# Nanobody swaps against a tRNA deaminase

The target is tRNA(adenine(34)) deaminase from Hymenobacter fodinae, possibly just one domain of it: MLHKQRQRYAKPAAKRSYDRVLSLVLPLMQPLGQNLRACPNNRRLGVLRPVNALALRRCLTCPLMPDLSTDAFFLAQCQQLGAQAAEQGESPVGAMVVRAGRVLAAATEATQSMHTITAHAELLALQAAREVLGHPNLSDCTLYSTHEPCVMCAYAIRYHGIGRVVYEQGSPYLGGASASGPILTTTQVPPHWAPPPTVKQWPSADEAAPTSAGQA

The starting binder is a 122-residue nanobody: QVQLVESGGGLVQAGGSLRLSCAASGLTYVPLASGWFRQAPGKEREFVAAIFLDGSTFYADSVKGRFTISRDNSKNTQYLQMNSLKPEDTAVYYCAASLVEVAYLPEGYNYWGQGTQVTVSS

In silico complex, binder last:
């Protein structure tokens, strides 16, 4: 046990927290005979109390289910992050990377506070998500942003192999999906790159349909 | 550099209320969990409350119904409203933040404040 701690303290902060939580919870789960990788909701292991075996059993025995969280839910959180950025004098952009219905990473625009034009919310969220997962492929992740990713962020999205992009407000200039030769969707990339992500501007036609206010 | 700064501690009579605040600065990423812990003299640090970025909240049984954690993402600040205070609530209160979703485990928190004293007299 003591010999394992040195390696974990050397890892990036986000990954160190995740590995530490796993190392504390996994021994408690071994009597249940379950593999954590089989449960799509295992990202919330840090909420389980060590003495609550019923909560652990519920997580370990849950069926593998599709994520039921909606694009609207995650975009609303991104909008709150955008408001945070604006309060700090930044562009009102918030972004997050989601995997299996759980947020892996979230970030706000920080170009002013970090004194660099590359500190876009999308790039920061992608970098953090890579550190949490510890491998280069984000193909099972969705990137949410309050705004259409620009050409710079679109390149990073493609390079990380993100499987799905959802944004709310389009960009009038240099948009990754709307500009001529759109980087988010082009097939003119090196052959070893992942396929382009699916791209959605929220709301879609189905989500924009009139709500039935009389049903509430 | 990351800093968490608590404020709002002090001396209060039993049955009274206090509101603790914790302001975060210098974070490169948005924390996925924000928490409060406390430590009384001679005791181990114990969990008080946590809130996730998605608004999910978690409380120690000893404070449930009396304490409320909240988070203002637009101001990068978290709060702990403490009502119906008891002498056993006397402790140094620490705010904490994590880059992953963790509630109860102090080892999962990346950043810690310096602490603010709360004293509840009978």
């Amino acid at each position: 046990m003591l010999h394992k701690q040195r390696q974990r303290y050397a890892k990036p902060a986000a990954k160190r927290s995740y590995d530490r939580v796993l190392s504390l919870v996994l021994p408690l789960m071994q009597p249940l005979g379950q593999n954590l990788r089989a449960c799509p909701n295992n990202r919330r292991l840090g909420v389980l109390r060590p003495v609550n075996a019923l909560a652990l059993r519920r997580c370990l025995t849950c069926p593998l289910m599709p994520d039921l969280s909606t694009d609207a839910f995650f975009l609303a959180q991104c909008q709150q992050l955008g408001a945070q950025a604006a309060e700090q004098g930044e562009s009102p952009v918030g972004a997050m990377v989601v995997r299996a219905g759980r947020v892996l990473a979230a970030a706000t625009e920080a170009t002013q506070s970090m004194h660099t034009i590359t500190a876009h919310a999308e790039l920061l969220a992608l970098q953090a998500a890579r550190e949490v997962l510890g491998h280069p492929n984000l193909s099972d992740c969705t990137l949410y942003s309050t705004h259409e990713p620009c050409v710079m962020c679109a390149y990073a999205i493609r390079y990380h192999g993100i499987g799905r992009v959802v944004y709310e407000q389009g960009s009038p200039y240099l948009g990754g999906a709307s500009a001529s030769g759109p980087i988010l969707t082009t097939t003119q990339v090196p052959p070893h790159w992942a396929p382009p992500p699916t791209v959605k501007q929220w709301p879609s036609a189905d989500e924009a349909a009139p709500t039935s206010a009389g049903q509430a | 550099q990351v800093q968490l700064v608590e404020s709002g501690g002090g001396l209060v009579q039993a049955g009274g209320s206090l509101r603790l605040s914790c302001a975060a600065s210098g974070l490169t990423y948005v924390p996925l969990a924000s928490g409060w812990f406390r430590q009384a003299p001679g005791k181990e640090r114990e969990f008080v409350a946590a809130i996730f970025l998605d608004g999910s909240t978690f409380y120690a049984d000893s404070v449930k119904g009396r304490f409320t954690i909240s988070r203002d993402n637009s101001k990068n600040t978290q709060y702990l409203q403490m009502n119906s205070l008891k002498p056993e609530d006397t402790a140094v209160y620490y705010c904490a933040a994590s880059l992953v979703e963790v509630a109860y485990l102090p080892e999962g928190y990346n950043y810690w404040g310096q602490g603010t004293q709360v004293t509840v007299s009978s």

The site combines target helices, including F73, Q77, L81, Q84, L124, A128, E131 and V132, with strands that include R102 through T108. All structures and outcomes here are computed from modelled interfaces, not measured.

Numbering runs sequentially along each chain, without an antibody scheme. Every swap is in the nanobody, whose binding loops are CDR1, CDR2 and CDR3. Each variant is made from and compared with the baseline, the best design so far.

## Variant 1

Q: What happens with T to K at position 28 and D to L at position 54? T28 in CDR1 grazes target L124, while D54 in CDR2 lies against target F73 and forms a salt bridge with target R102.

A: Predicted affinity is higher, and both swaps enter the baseline. K28 packs against target M114 and L124, and L54 against target F73, Q77 and V103. The pose moves, extending the contacts of binder Y29 and L32 while removing those of L99 and the salt bridge of D61. Added nonpolar contact may outweigh the lost charge pairs, though neither swap can be credited alone.

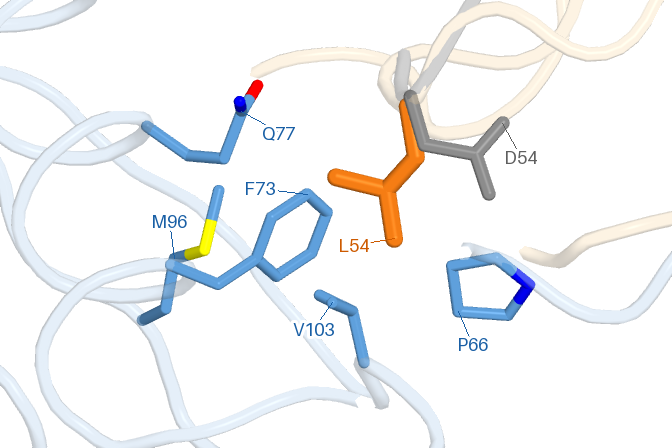
D to L at position 54 near target F73, Q77 and V103, with the old binder laid onto the new pose, the old side chain gray, the new one orange and target residues blue. These views use one predicted model apiece and draw its polar contacts as dashes; only those that persist from model to model count as bonds in the text.

## Variant 2

Q: Neither F58 in CDR2 nor Y104 in CDR3 steadily touches the target now. What about F to L at position 58 with Y to P at position 104?

A: The pair is predicted to be severely damaging, and no reliable pose emerges. The baseline contacts do not explain this, although proline could distort CDR3.

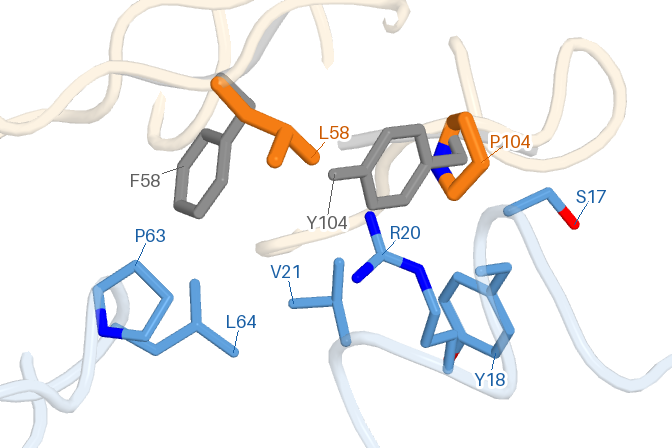
Y to P at position 104 and F to L at position 58, overlaid on the baseline pose near target Y18, V21 and L64.

## Variant 3

Q: How does L to W at position 32 fare alongside S to V at position 56? L32 in CDR1 rests on target V103, L104 and A105, while S56 in CDR2 has no regular partner.

A: Predicted affinity is far lower, with no dependable placement of the nanobody. Tryptophan may be too bulky against the strand, but the valine could also contribute.

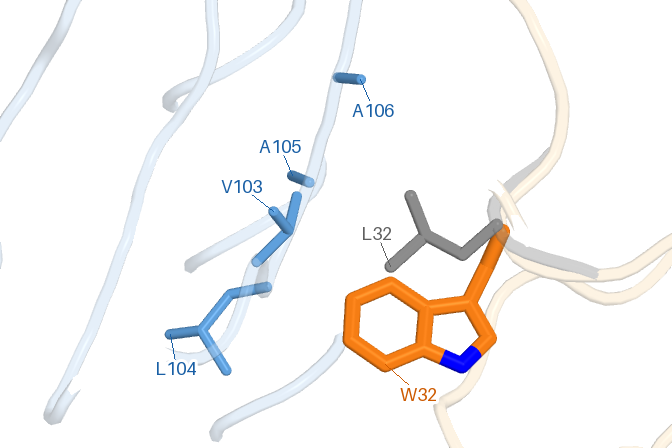
L to W at position 32, overlaid on the baseline pose beside target V103 through A106.

## Variant 4

Q: What follows from S to R at position 56 and Y to L at position 109, where neither old residue holds a steady target contact?

A: This variant is predicted to be strongly damaging, and its pose is uncertain. No direct contact accounts for the loss. Either swap might disturb its own loop.

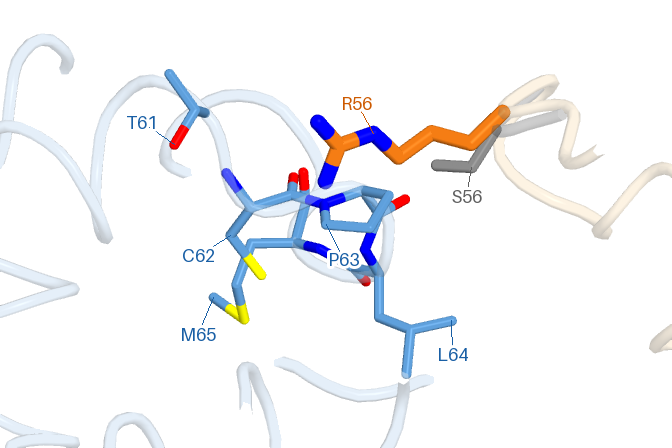
S to R at position 56, overlaid on the baseline pose near target T61 through M65.

## Variant 5

Q: V100 in CDR3 packs against target V132. What does V to I at position 100 do?

A: The swap is predicted to be advantageous and is carried forward. I100 meets the same target valine in a shifted pose. Isoleucine keeps the branched shape and adds one carbon, which probably fills this nonpolar contact better.

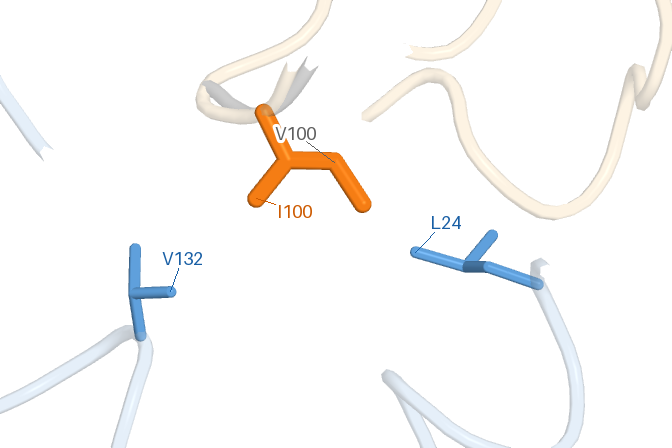
V to I at position 100 near target L24 and V132, with the old binder laid onto the new pose.

## Variant 6

Q: G108 in CDR3 has no consistent contact with the target. What is the effect of G to E at position 108?

A: Predicted affinity is much lower from this swap alone, and the complex has no trustworthy pose. The loop may need glycine's backbone freedom, or lack room for a charged side chain.

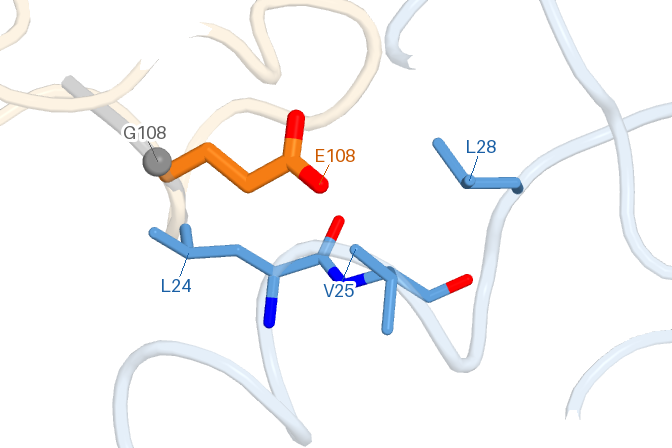
G to E at position 108, overlaid on the baseline pose near target L24, V25 and L28.

## Variant 7

Q: In this baseline, F58 brushes target R43 and Y104 leans on target V47. What about F to V at position 58 with Y to L at position 104?

A: Together they are predicted to be highly damaging, leaving the binding geometry unresolved. As in variant 2, two aromatic rings go at once. They may support the loops, but their roles cannot be separated.

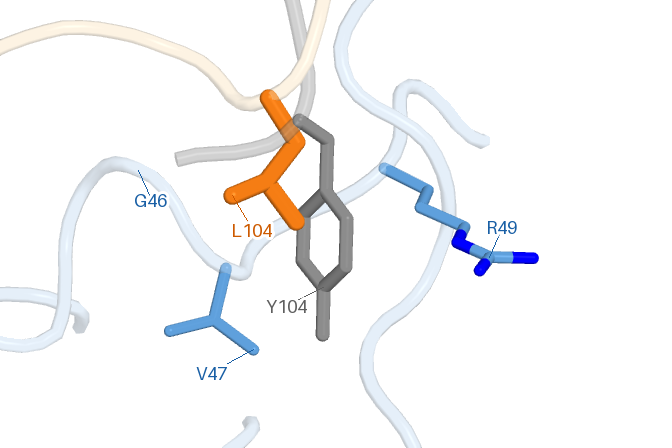
Y to L at position 104, overlaid on the baseline pose near target G46, V47 and R49.

## Variant 8

Q: What comes of L to D at position 32 and E to D at position 101? L32 covers target V103 through A105, and E101 in CDR3 lacks a steady partner.

A: Far lower affinity is predicted, without a credible pose. Burying aspartate against a nonpolar patch would be costly, though shortening residue 101 may matter too.

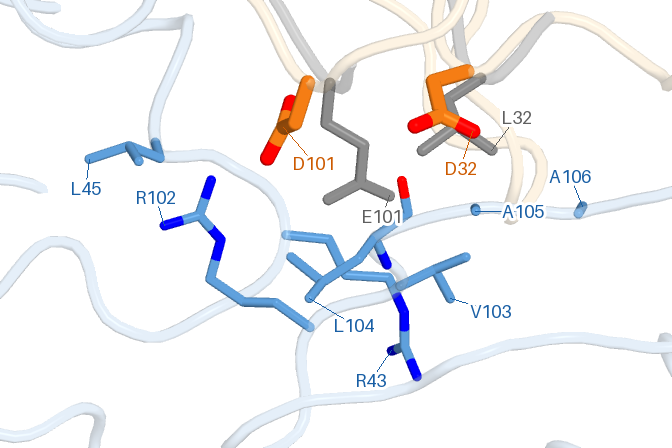
L to D at position 32 and E to D at position 101, overlaid on the baseline pose near target R102 through A106.

## Variant 9

Q: Y29 in CDR1 packs against target L124, Q127, A128 and E131 and hydrogen-bonds to that glutamate, while Y104 touches target V47. How do Y to P at position 29 and Y to F at position 104 fare?

A: The combination is predicted to be very damaging, and the nanobody finds no convincing position. Proline offers neither tyrosine's broad ring nor its hydroxyl, making position 29 the likelier cause, although it is not tested alone.

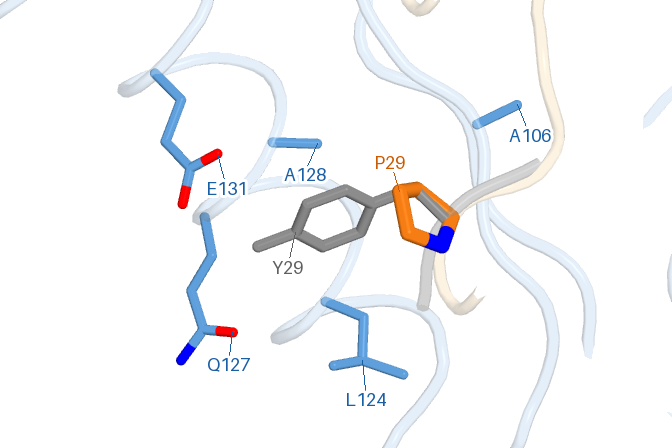
Y to P at position 29, overlaid on the baseline pose beside target L124, Q127, A128 and E131.

## Variant 10

Q: What if F to Y at position 58 accompanies G to E at position 108? F58 only skims target R43, and G108 has no regular contact.

A: Predicted affinity is far lower, and no pose is reliable. The glutamate does comparable harm alone in variant 6, so this says little about the tyrosine.

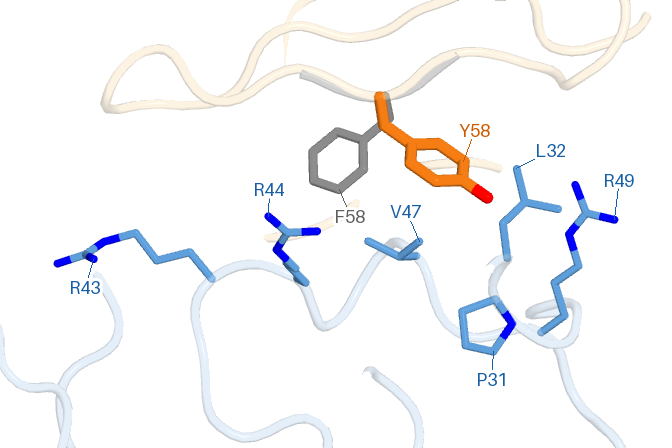
F to Y at position 58, overlaid on the baseline pose near target R43, R44 and V47.

## Variant 11

Q: L32 sits on target V103 through A105, while A103 in CDR3 has no steady partner. What happens with L to V at position 32 and A to S at position 103?

A: These swaps are predicted to be badly damaging, with the pose left in doubt. Valine may be too short to cover the strand. Larger, charged and smaller replacements all suggest a close fit for leucine, but each comes with a second swap.

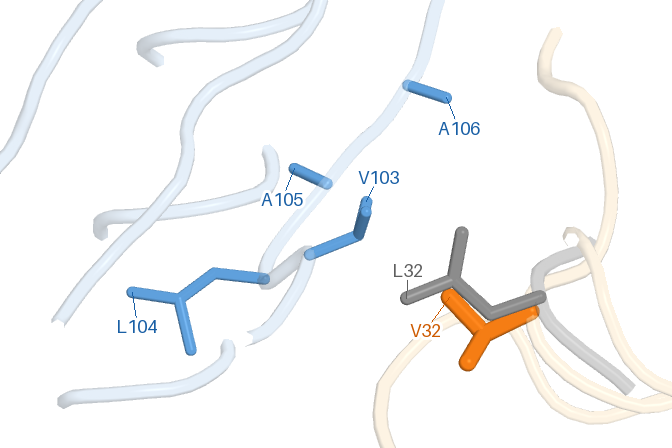
L to V at position 32, overlaid on the baseline pose beside target V103 through A106.

## Variant 12

Q: K28 contacts target M114 and L124, and I100 contacts target V132. What about K to L at position 28 with I to V at position 100?

A: Predicted affinity is much lower. In the shifted pose, L28 keeps only target M114, and binder Y29 loses both its packing and its hydrogen bond with target E131. V100 touches target Y18, L60 and V132, yet this does not compensate. The drop exceeds the gain in variant 5, suggesting that losing lysine's long reach also hurts.

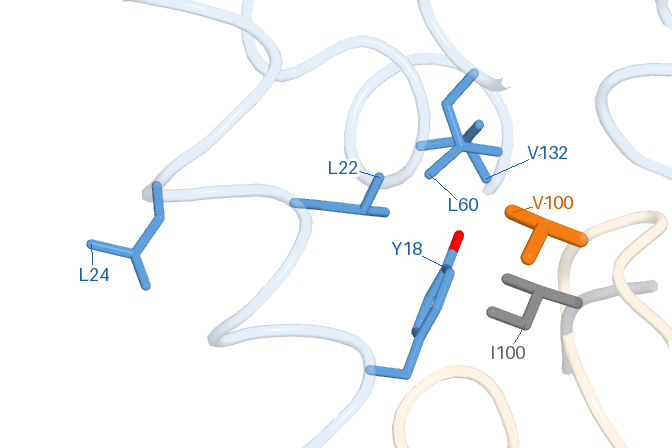
I to V at position 100 near target Y18, L60 and V132.

## Variant 13

Q: Neither S34 in CDR1 nor L105 in CDR3 holds a steady target contact. What do S to R at position 34 and L to P at position 105 bring?

A: The pair is predicted to be advantageous, and both swaps join the baseline. The pose shifts, but neither new residue gains a steady partner, so their contacts offer no explanation. Proline might stiffen CDR3, or arginine might alter loop support.

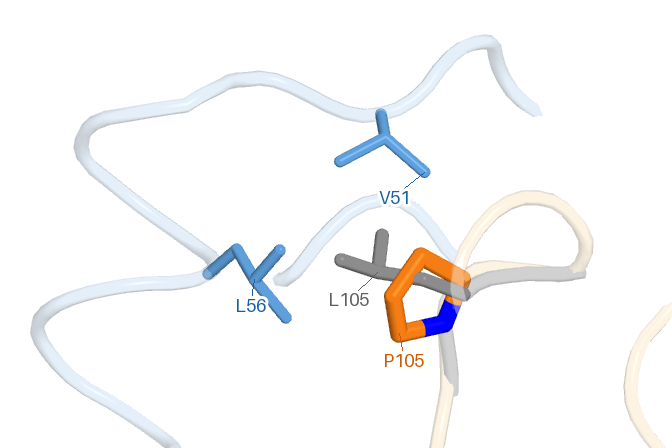
L to P at position 105 near target V51 and L56, with the old binder laid onto the new pose.

## Variant 14

Q: F58 has no consistent target contact in this baseline. How does F to Y at position 58 fare by itself?

A: The swap is predicted to be tolerated, with about the same affinity, so the baseline stays. Y58 also lacks a steady partner, and the shifted pose loses a hydrogen bond from binder N76 to target Q84. Keeping the ring may be sufficient here.

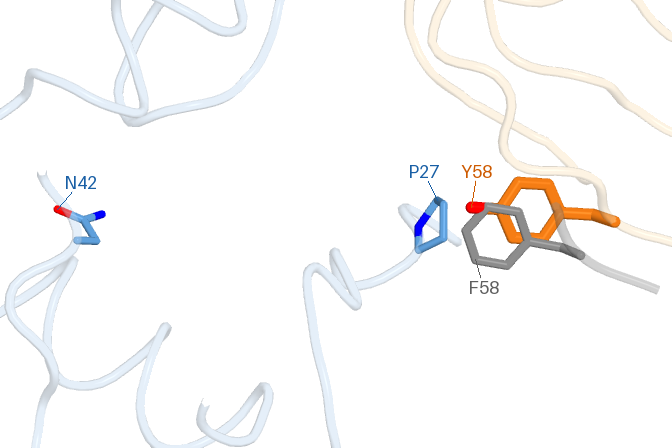
F to Y at position 58 near target P27 and N42.

## Variant 15

Q: What results from S to A at position 98 and V to T at position 102, two CDR3 sites without steady target contacts?

A: Predicted affinity is essentially unchanged, and the swaps are not kept. The pose moves, T102 grazes target Y9, A98 has no regular partner, and binder N76 again loses its bond to target Q84. These similarly sized replacements probably sit outside the main interface.

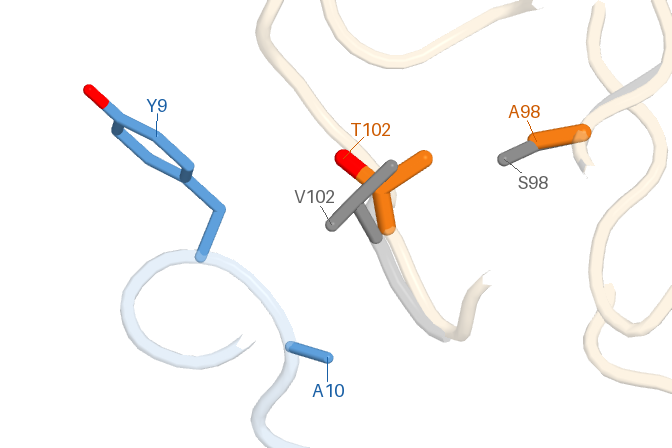
S to A at position 98 and V to T at position 102 near target Y9 and A10, with the old binder laid onto the new pose.

## What the target favors

The best design is variant 13, carrying K28, R34, L54, I100 and P105. Its modelled interface is confident, and its predicted affinity is far higher than at the start.

Its sequence is: QVQLVESGGGLVQAGGSLRLSCAASGLKYVPLARGWFRQAPGKEREFVAAIFLLGSTFYADSVKGRFTISRDNSKNTQYLQMNSLKPEDTAVYYCAASLIEVAYPPEGYNYWGQGTQVTVSS

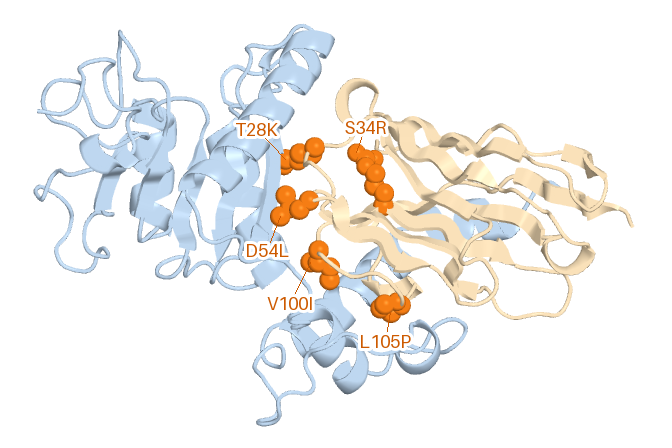
The whole final complex, with the target pale blue, the binder pale orange and side chains that differ from the start as orange spheres.

The predictions favor an interface centered on CDR1. Binder K28 lays a long side chain against target M114 and L124, and Y29 supplies a ring for the neighboring helix surface and a hydrogen bond to target E131. Binder V30 packs against target L81, A106 and A107, pairing its backbone with target A106, while L32 provides a medium-sized nonpolar side chain for target V103 through A105.

Around this core, the models favor leucine at binder position 54, against target F73, Q77 and V103, and isoleucine at 100, against target Y18 and V132. Binder E101 also touches target V103, and framework residues N73, S74 and N76 add hydrogen bonds to target Q84 and E87. Binder R34 and P105 are favored as a pair, for unclear reasons.

The clearest swap to avoid is G to E at position 108. The predictions also discourage replacing binder K28, Y29, L32, S56 or Y104, or removing the ring at 58, though that evidence comes from paired swaps. Even residues with no steady target contact can matter greatly in these models.